Mutating a minibinder against a Blastomonas HEPN domain protein

The target is the MAE-28990/MAE-18760-like HEPN domain-containing protein from Blastomonas.

Target sequence: MIDTFTRSEFAVTQTLQVLASIEGRGAGIKLNPSLQGRFAQLLELFAPAGAFASEGKAIAAQLQAVSDNIALRNMLCHGRPTMYHDDAGRWIVRLEMLTVVKAHAEPRETLLTQEQVKLTLKELNSVSAILVSRLEQLCRNLATAKGLTPSAQVAPGSR

Starting binder sequence: PTKEERMQALNELLEFIKEMLIYVVNNGLPLPEIEFEFRGSKEDMDWFFKKVDEIYEEVEAER

Every structure and binding outcome here comes from prediction, and none has been measured.

1. Problem: Each candidate is compared with the parent sequence, the best design so far, initially the starting binder. How is predicted binding affected by changing the binder's A to Q at position 9? Solution: Hardly at all, so the parent stays. Both residues make a backbone hydrogen bond with target W91. The longer glutamine also touches target G89 and hydrogen-bonds to Q114, but these additions bring no clear advantage.

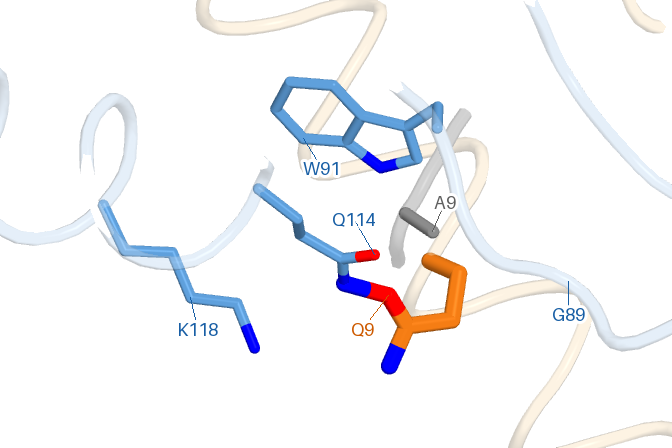
A to Q at position 9, with the old side chain gray, the new one orange, and target G89, W91, Q114 and K118 blue. Throughout, dashed lines are the polar contacts of just the one model drawn; the text goes by what most predictions agree on, which may be fewer bonds.

2. Problem: Is the candidate with E to F at position 12 predicted to bind less well than the parent sequence? Solution: Yes, less well, and E12 stays. This glutamate on the binder's first helix forms a salt bridge with target K118. Phenylalanine cannot pair with that positive charge, a plausible cause, although the candidate cannot be placed reliably enough to inspect its contacts.

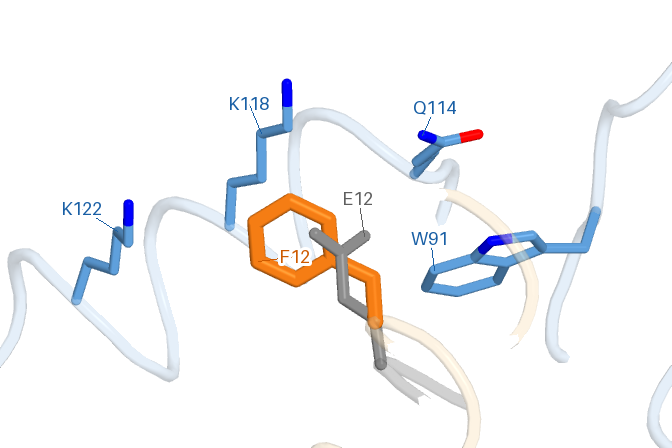
E to F at position 12, with target W91, Q114, K118 and K122.

3. Problem: How would Y to L at position 23 change engagement with the target? Solution: It greatly strengthens predicted engagement, and this candidate becomes the parent sequence. On the first helix, tyrosine lies against target R73 and C77, whereas leucine meets L76 and C77. A compact, nonpolar side chain may fit this hydrophobic patch better than a large ring with a polar tip.

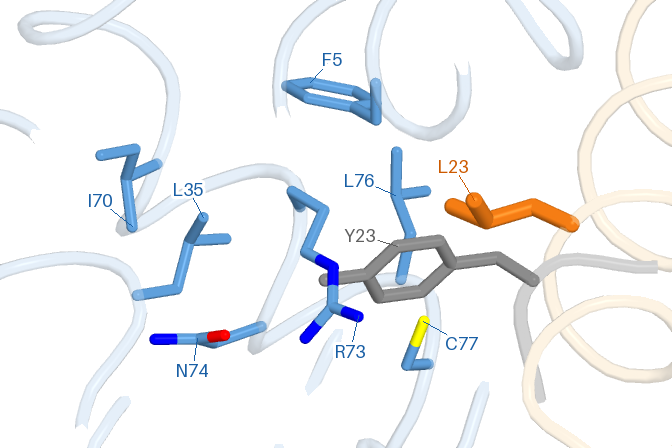
Y to L at position 23, with target residues including F5, R73, L76 and C77.

4. Problem: How does the candidate with P to W at position 32 compare with the parent sequence in affinity? Solution: Its predicted affinity falls short, so proline stays. This binder loop residue rests on target P81, while tryptophan contacts target H78 instead. The new contact may not repay the loss of the old one, or of proline's restraint on the loop.

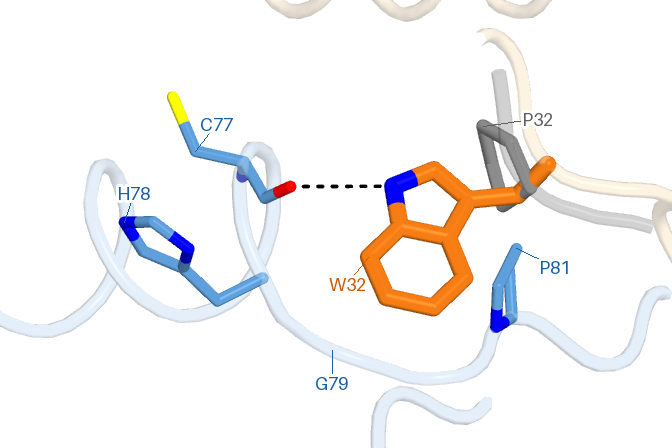
P to W at position 32, with target C77, H78, G79 and P81.

5. Problem: Does E to D at position 35 compromise recognition of the target? Solution: No, predicted recognition is about the same, and the parent stands. Either residue on the binder's strand touches target T82 and forms backbone-to-backbone hydrogen bonds with P81 and M83. Those bonds need no particular side chain, which probably explains the tolerance. Elsewhere, binder E19 gains contact with target I2.

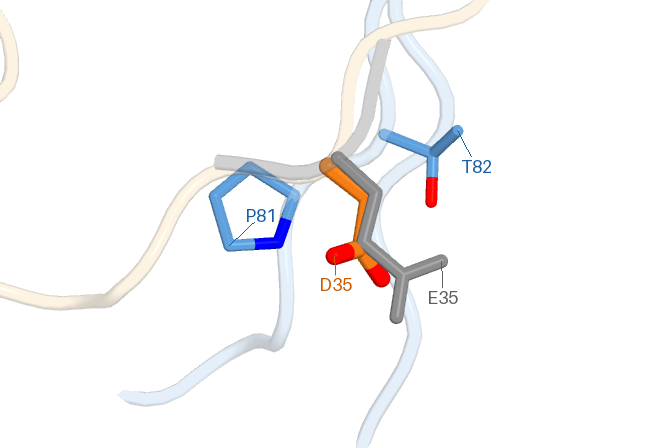
E to D at position 35, with target P81 and T82.

6. Problem: How is binding affected by E to Q at position 33? Solution: Predicted binding scarcely moves, and the mutation is set aside. Both versions of this loop residue only graze target P81, so removing the charge seems to have little to disturb.

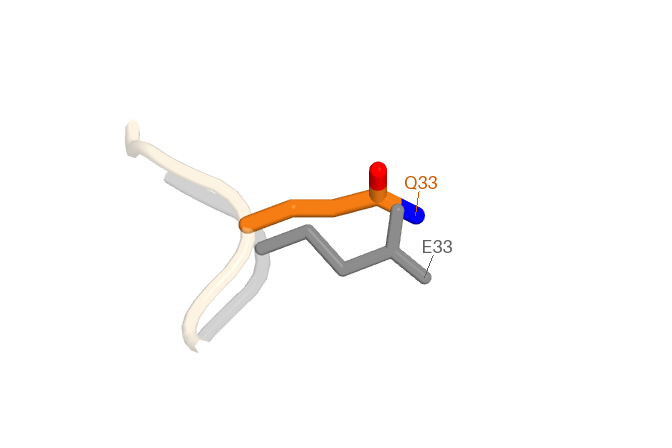
E to Q at position 33, with no target residue near enough to be drawn.

7. Problem: Does the candidate with L to K at position 29 bind less well than the parent sequence? Solution: No, it is predicted to bind about as well, and L29 remains. In this loop, leucine touches target C77, and lysine touches both C77 and H78, perhaps using its hydrocarbon stem as a substitute. Binder E19 picks up target I2, while binder P32 leaves target P81.

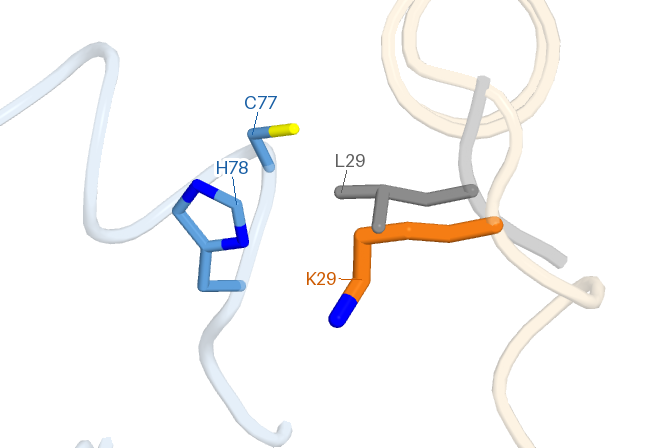
L to K at position 29, with target C77 and H78.

8. Problem: How would L to Q at position 10 change engagement with the target? Solution: It leaves modelled engagement essentially unchanged, so the parent is kept. Leucine on the first helix leans against target H85, and glutamine keeps that contact while adding a hydrogen bond. Polar groups give up bonds to water when they pair, which may cancel the gain.

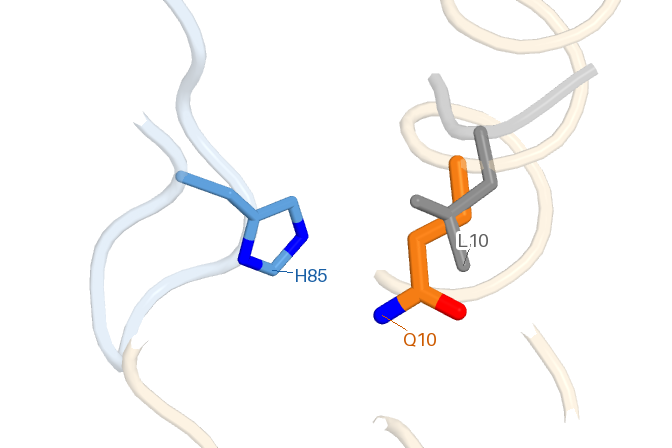
L to Q at position 10, with target H85.

9. Problem: How does the candidate with I to P at position 34 compare with the parent sequence in affinity? Solution: It falls short in the prediction and is dropped. Both residues contact target P81 and M83 from just before the binder's strand, but binder R39 loses a backbone hydrogen bond to target H85. The local contacts do not explain the decline, though proline's constrained backbone might strain the adjoining strand.

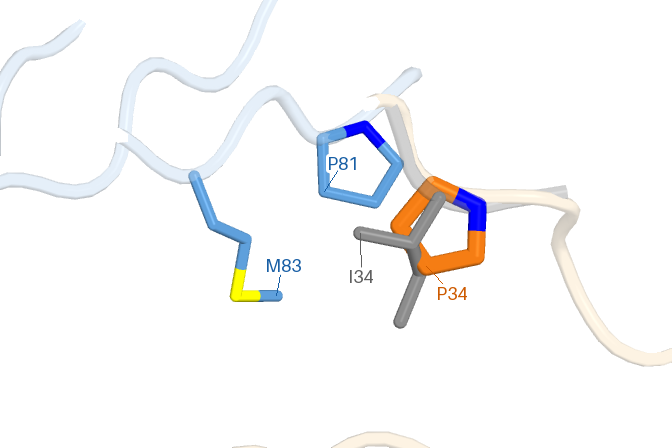
I to P at position 34, with target P81 and M83.

10. Problem: Do P to Y at position 32 and F to L at position 38 together compromise recognition? Solution: Yes, predicted recognition suffers, and neither is kept. Binder Y32 retains target P81 and hydrogen-bonds to the backbone of L76, while binder L38, on the strand, adds target Y84 to its H85 contact. Binder F16 also gains target W91.

However, binder L10 leaves target H85, and binder R39 loses its backbone pairing with H85 and its contact with target D86. Loosening at this end of the strand may outweigh the gains, but neither mutation can be blamed alone.

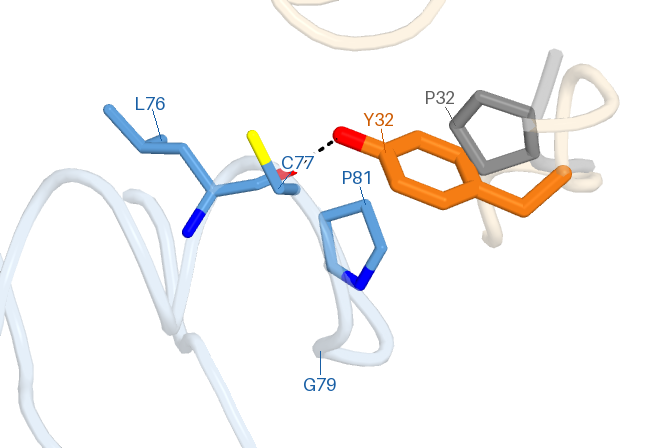
P to Y at position 32, with target L76, C77, G79 and P81.

11. Problem: How is binding affected by L to K at position 23 together with F to R at position 38? Solution: Very negatively in the prediction, so the parent stays. Binder L23 sits against target L76 and C77, and binder F38 against target H85, but the candidate has no dependable bound arrangement. Putting charges into these snug contacts is probably costly, though their separate effects are unknown.

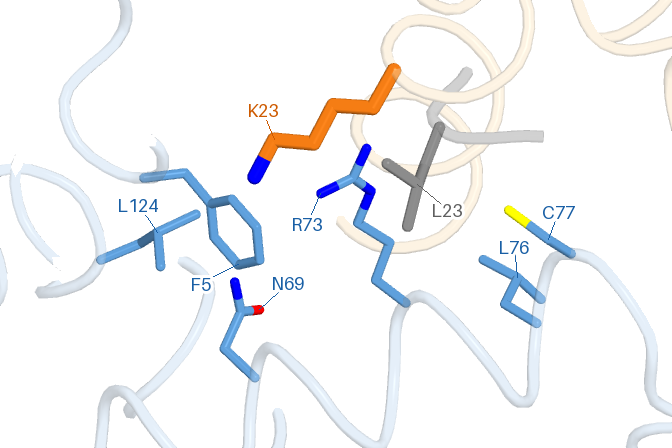
L to K at position 23, with target residues including F5, R73, L76 and C77.

12. Problem: Does the candidate with L to I at position 13 and R to T at position 39 bind less well than the parent sequence? Solution: Yes, it is predicted to bind far less well and is discarded. Isoleucine on the first helix preserves leucine's contacts with target M83 and W91. Just past the strand, binder R39 pairs with the backbone of target H85 and touches D86, whereas threonine merely brushes H85.

Binder L10 and E37 also lose their links to target H85, and binder A9 its bond to target W91, despite new contacts from binder F16, E19 and F38. This suggests frayed strand pairing, without isolating either mutation.

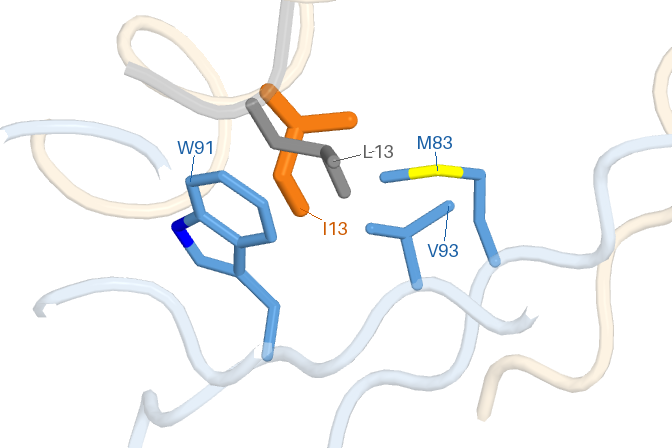
L to I at position 13, with target M83, W91 and V93.

13. Problem: How would L to D at position 13 change engagement with the target? Solution: It sharply weakens predicted engagement, and the parent stands. Leucine nestles against target M83 and W91, while the aspartate candidate cannot be positioned with confidence. Burying a negative charge beside those hydrophobic side chains is a likely penalty.

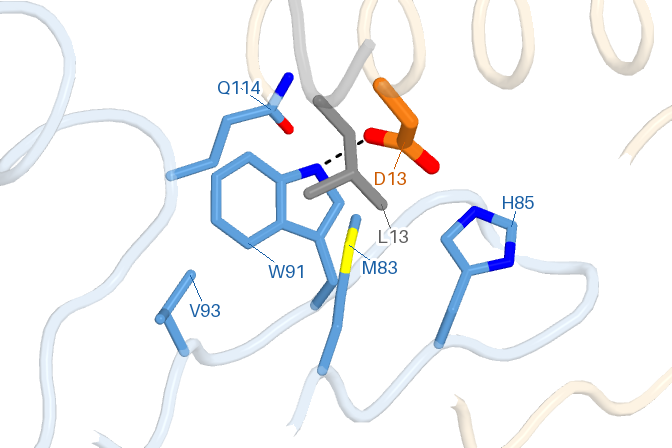
L to D at position 13, with target M83, H85, W91, V93 and Q114.

14. Problem: How does the candidate with L to M at position 13 compare with the parent sequence in affinity? Solution: Its computed affinity matches closely, and the mutation is not adopted. Methionine keeps target M83 and W91 and reaches H85, while binder E12 and E19 gain target W91 and I2, respectively. Another nonpolar side chain seems acceptable here without offering a real benefit.

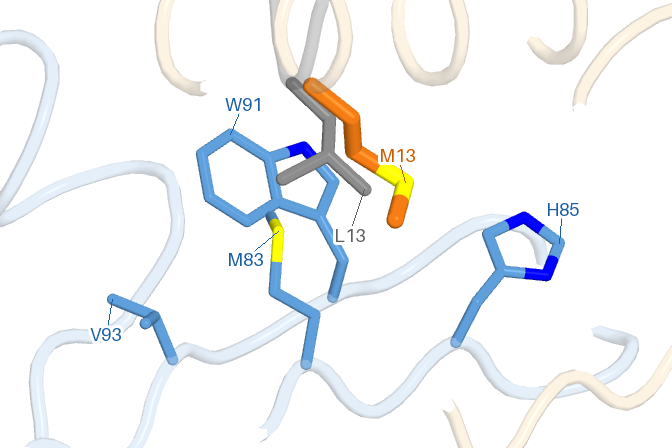
L to M at position 13, with target M83, H85, W91 and V93.

15. Problem: Do A to N at position 9 and L to G at position 13 together compromise recognition? Solution: No, predicted recognition improves, and both enter the parent sequence. Binder N9 keeps alanine's backbone bond with target W91, touches G89 and R90, and hydrogen-bonds to Q114 and the backbone of A88. Glycine gives up nearly all of leucine's contact with target M83 and W91.

Binder R6, L10 and F16 now meet target A88, G89 and W91, respectively, while some contacts with target M83 and H85 disappear. Removing bulk may let the helix settle where asparagine can bond well. Neither mutation is tested alone, so the credit belongs to the pair.

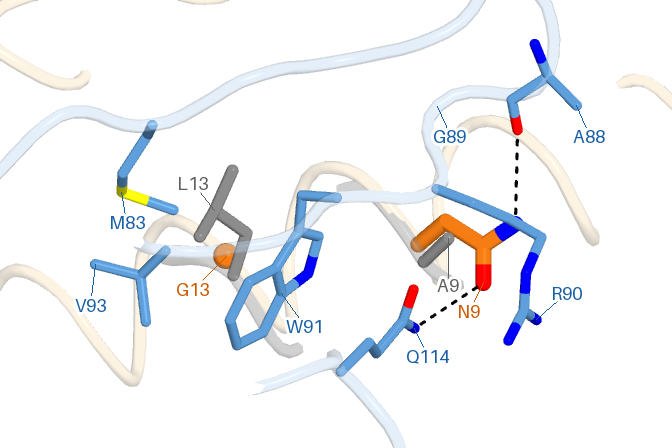
A to N at position 9 and L to G at position 13, with target residues including M83, A88, G89, W91 and Q114.

16. Problem: How is binding affected by E to F at position 19? Solution: Positively in the prediction, and F19 joins the parent sequence. Glutamate on the first helix only skims target M1 and I2, whereas phenylalanine settles against target F5 and L121. Its ring appears to cover a hydrophobic patch that glutamate leaves unused. Nearby, binder I22 gains target M1, and binder L23 gains target D3 and R73.

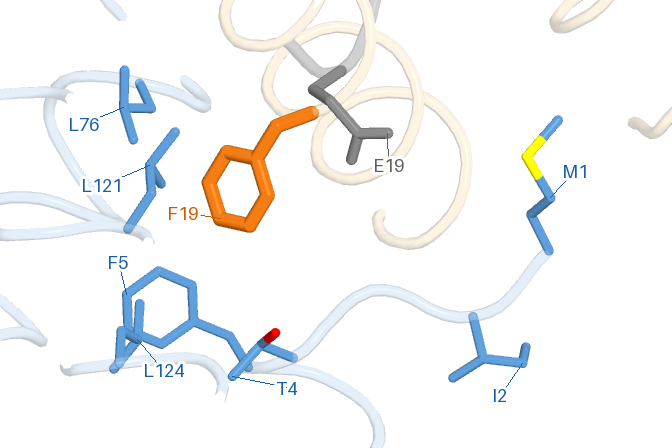
E to F at position 19, with target residues including M1, I2, F5 and L121.

17. Problem: Does the candidate with N to F at position 26 and F to L at position 38 bind less well than the parent sequence? Solution: Yes, predicted binding is weaker, and neither is carried forward. On the first helix, N26 hydrogen-bonds to target D3 and the backbone of M1, and phenylalanine trades these bonds for contact with target I2 and T6. Binder L38 still touches target H85.

Among other shifts, binder R39 loses backbone pairing with target H85 but gains a salt bridge with target D87. The lost hydrogen bonds may explain the decline, though either mutation could be responsible.

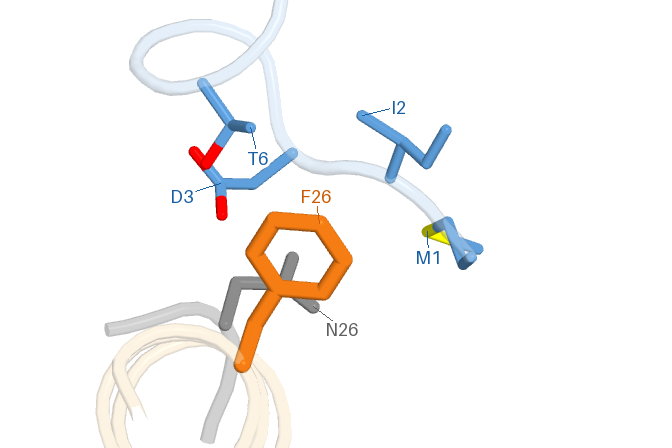
N to F at position 26, with target M1, I2, D3 and T6.

18. Problem: How would N to K at position 9 and L to K at position 23 change engagement with the target? Solution: They greatly weaken predicted engagement, so the parent remains. Binder K9 keeps most of asparagine's neighbors but loses the hydrogen bonds to target A88 and Q114. Binder L23 fits among target D3, F5, R73, L76 and C77, whereas lysine hardly reaches R73 and C77.

Binder F19 also loses target F5, and binder N26 its bond to target D3. Both candidates containing K23 fare far worse, suggesting that this patch disfavors lysine, although each carries a second mutation.

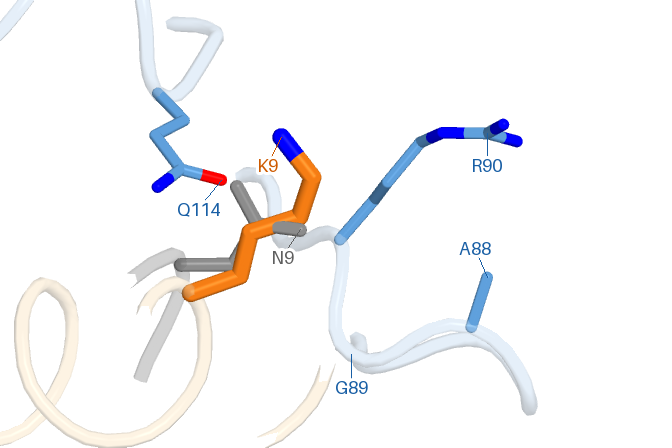
N to K at position 9, with target A88, G89, R90 and Q114.

The best design overall combines A to N at position 9, L to G at position 13, E to F at position 19 and Y to L at position 23. It is predicted to bind far better than the starting binder, with a confidently modelled interface.

Final binder sequence: PTKEERMQNLNEGLEFIKFMLILVVNNGLPLPEIEFEFRGSKEDMDWFFKKVDEIYEEVEAER

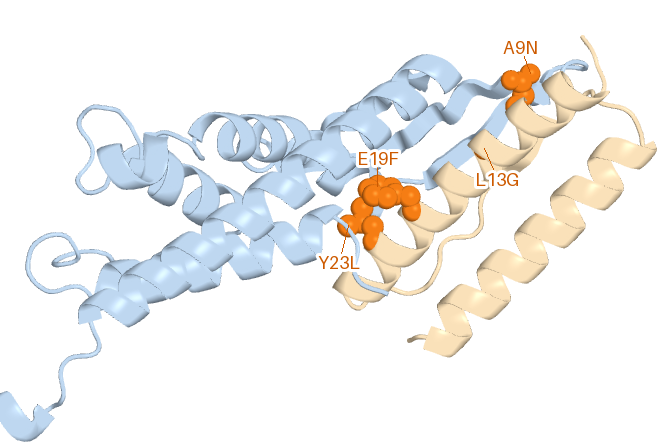
The whole final complex, with the target pale blue, the binder pale orange and the side chains that differ from the start as orange spheres.

Against this target, the predictions favor a helix with a hydrophobic center and polar contacts on either side. Binder F16 lies against target L76, M83, W91, V93 and V117, aromatic binder F19 covers target F5 and L121, and aliphatic binder L23 fits beside target L76 and C77. Flanking them, binder N9 and N26 supply hydrogen bonds, and acidic binder E12 pairs with target K118. The predicted benefit of binder N9 is seen only together with G13.

The predictions also favor a strand whose backbone, at binder positions 35, 37 and 39, pairs with target P81, M83 and H85, with binder P32, I34, F38 and R39 left in place. Binder positions 10, 29, 33 and 35 tolerate the polar mutations tried. The predictions argue against aspartate at position 13, phenylalanine at 12, tryptophan at 32 and proline at 34. On the less direct evidence of paired mutations, they also disfavor lysine at 23 and changes that loosen the backbone pairing with target H85.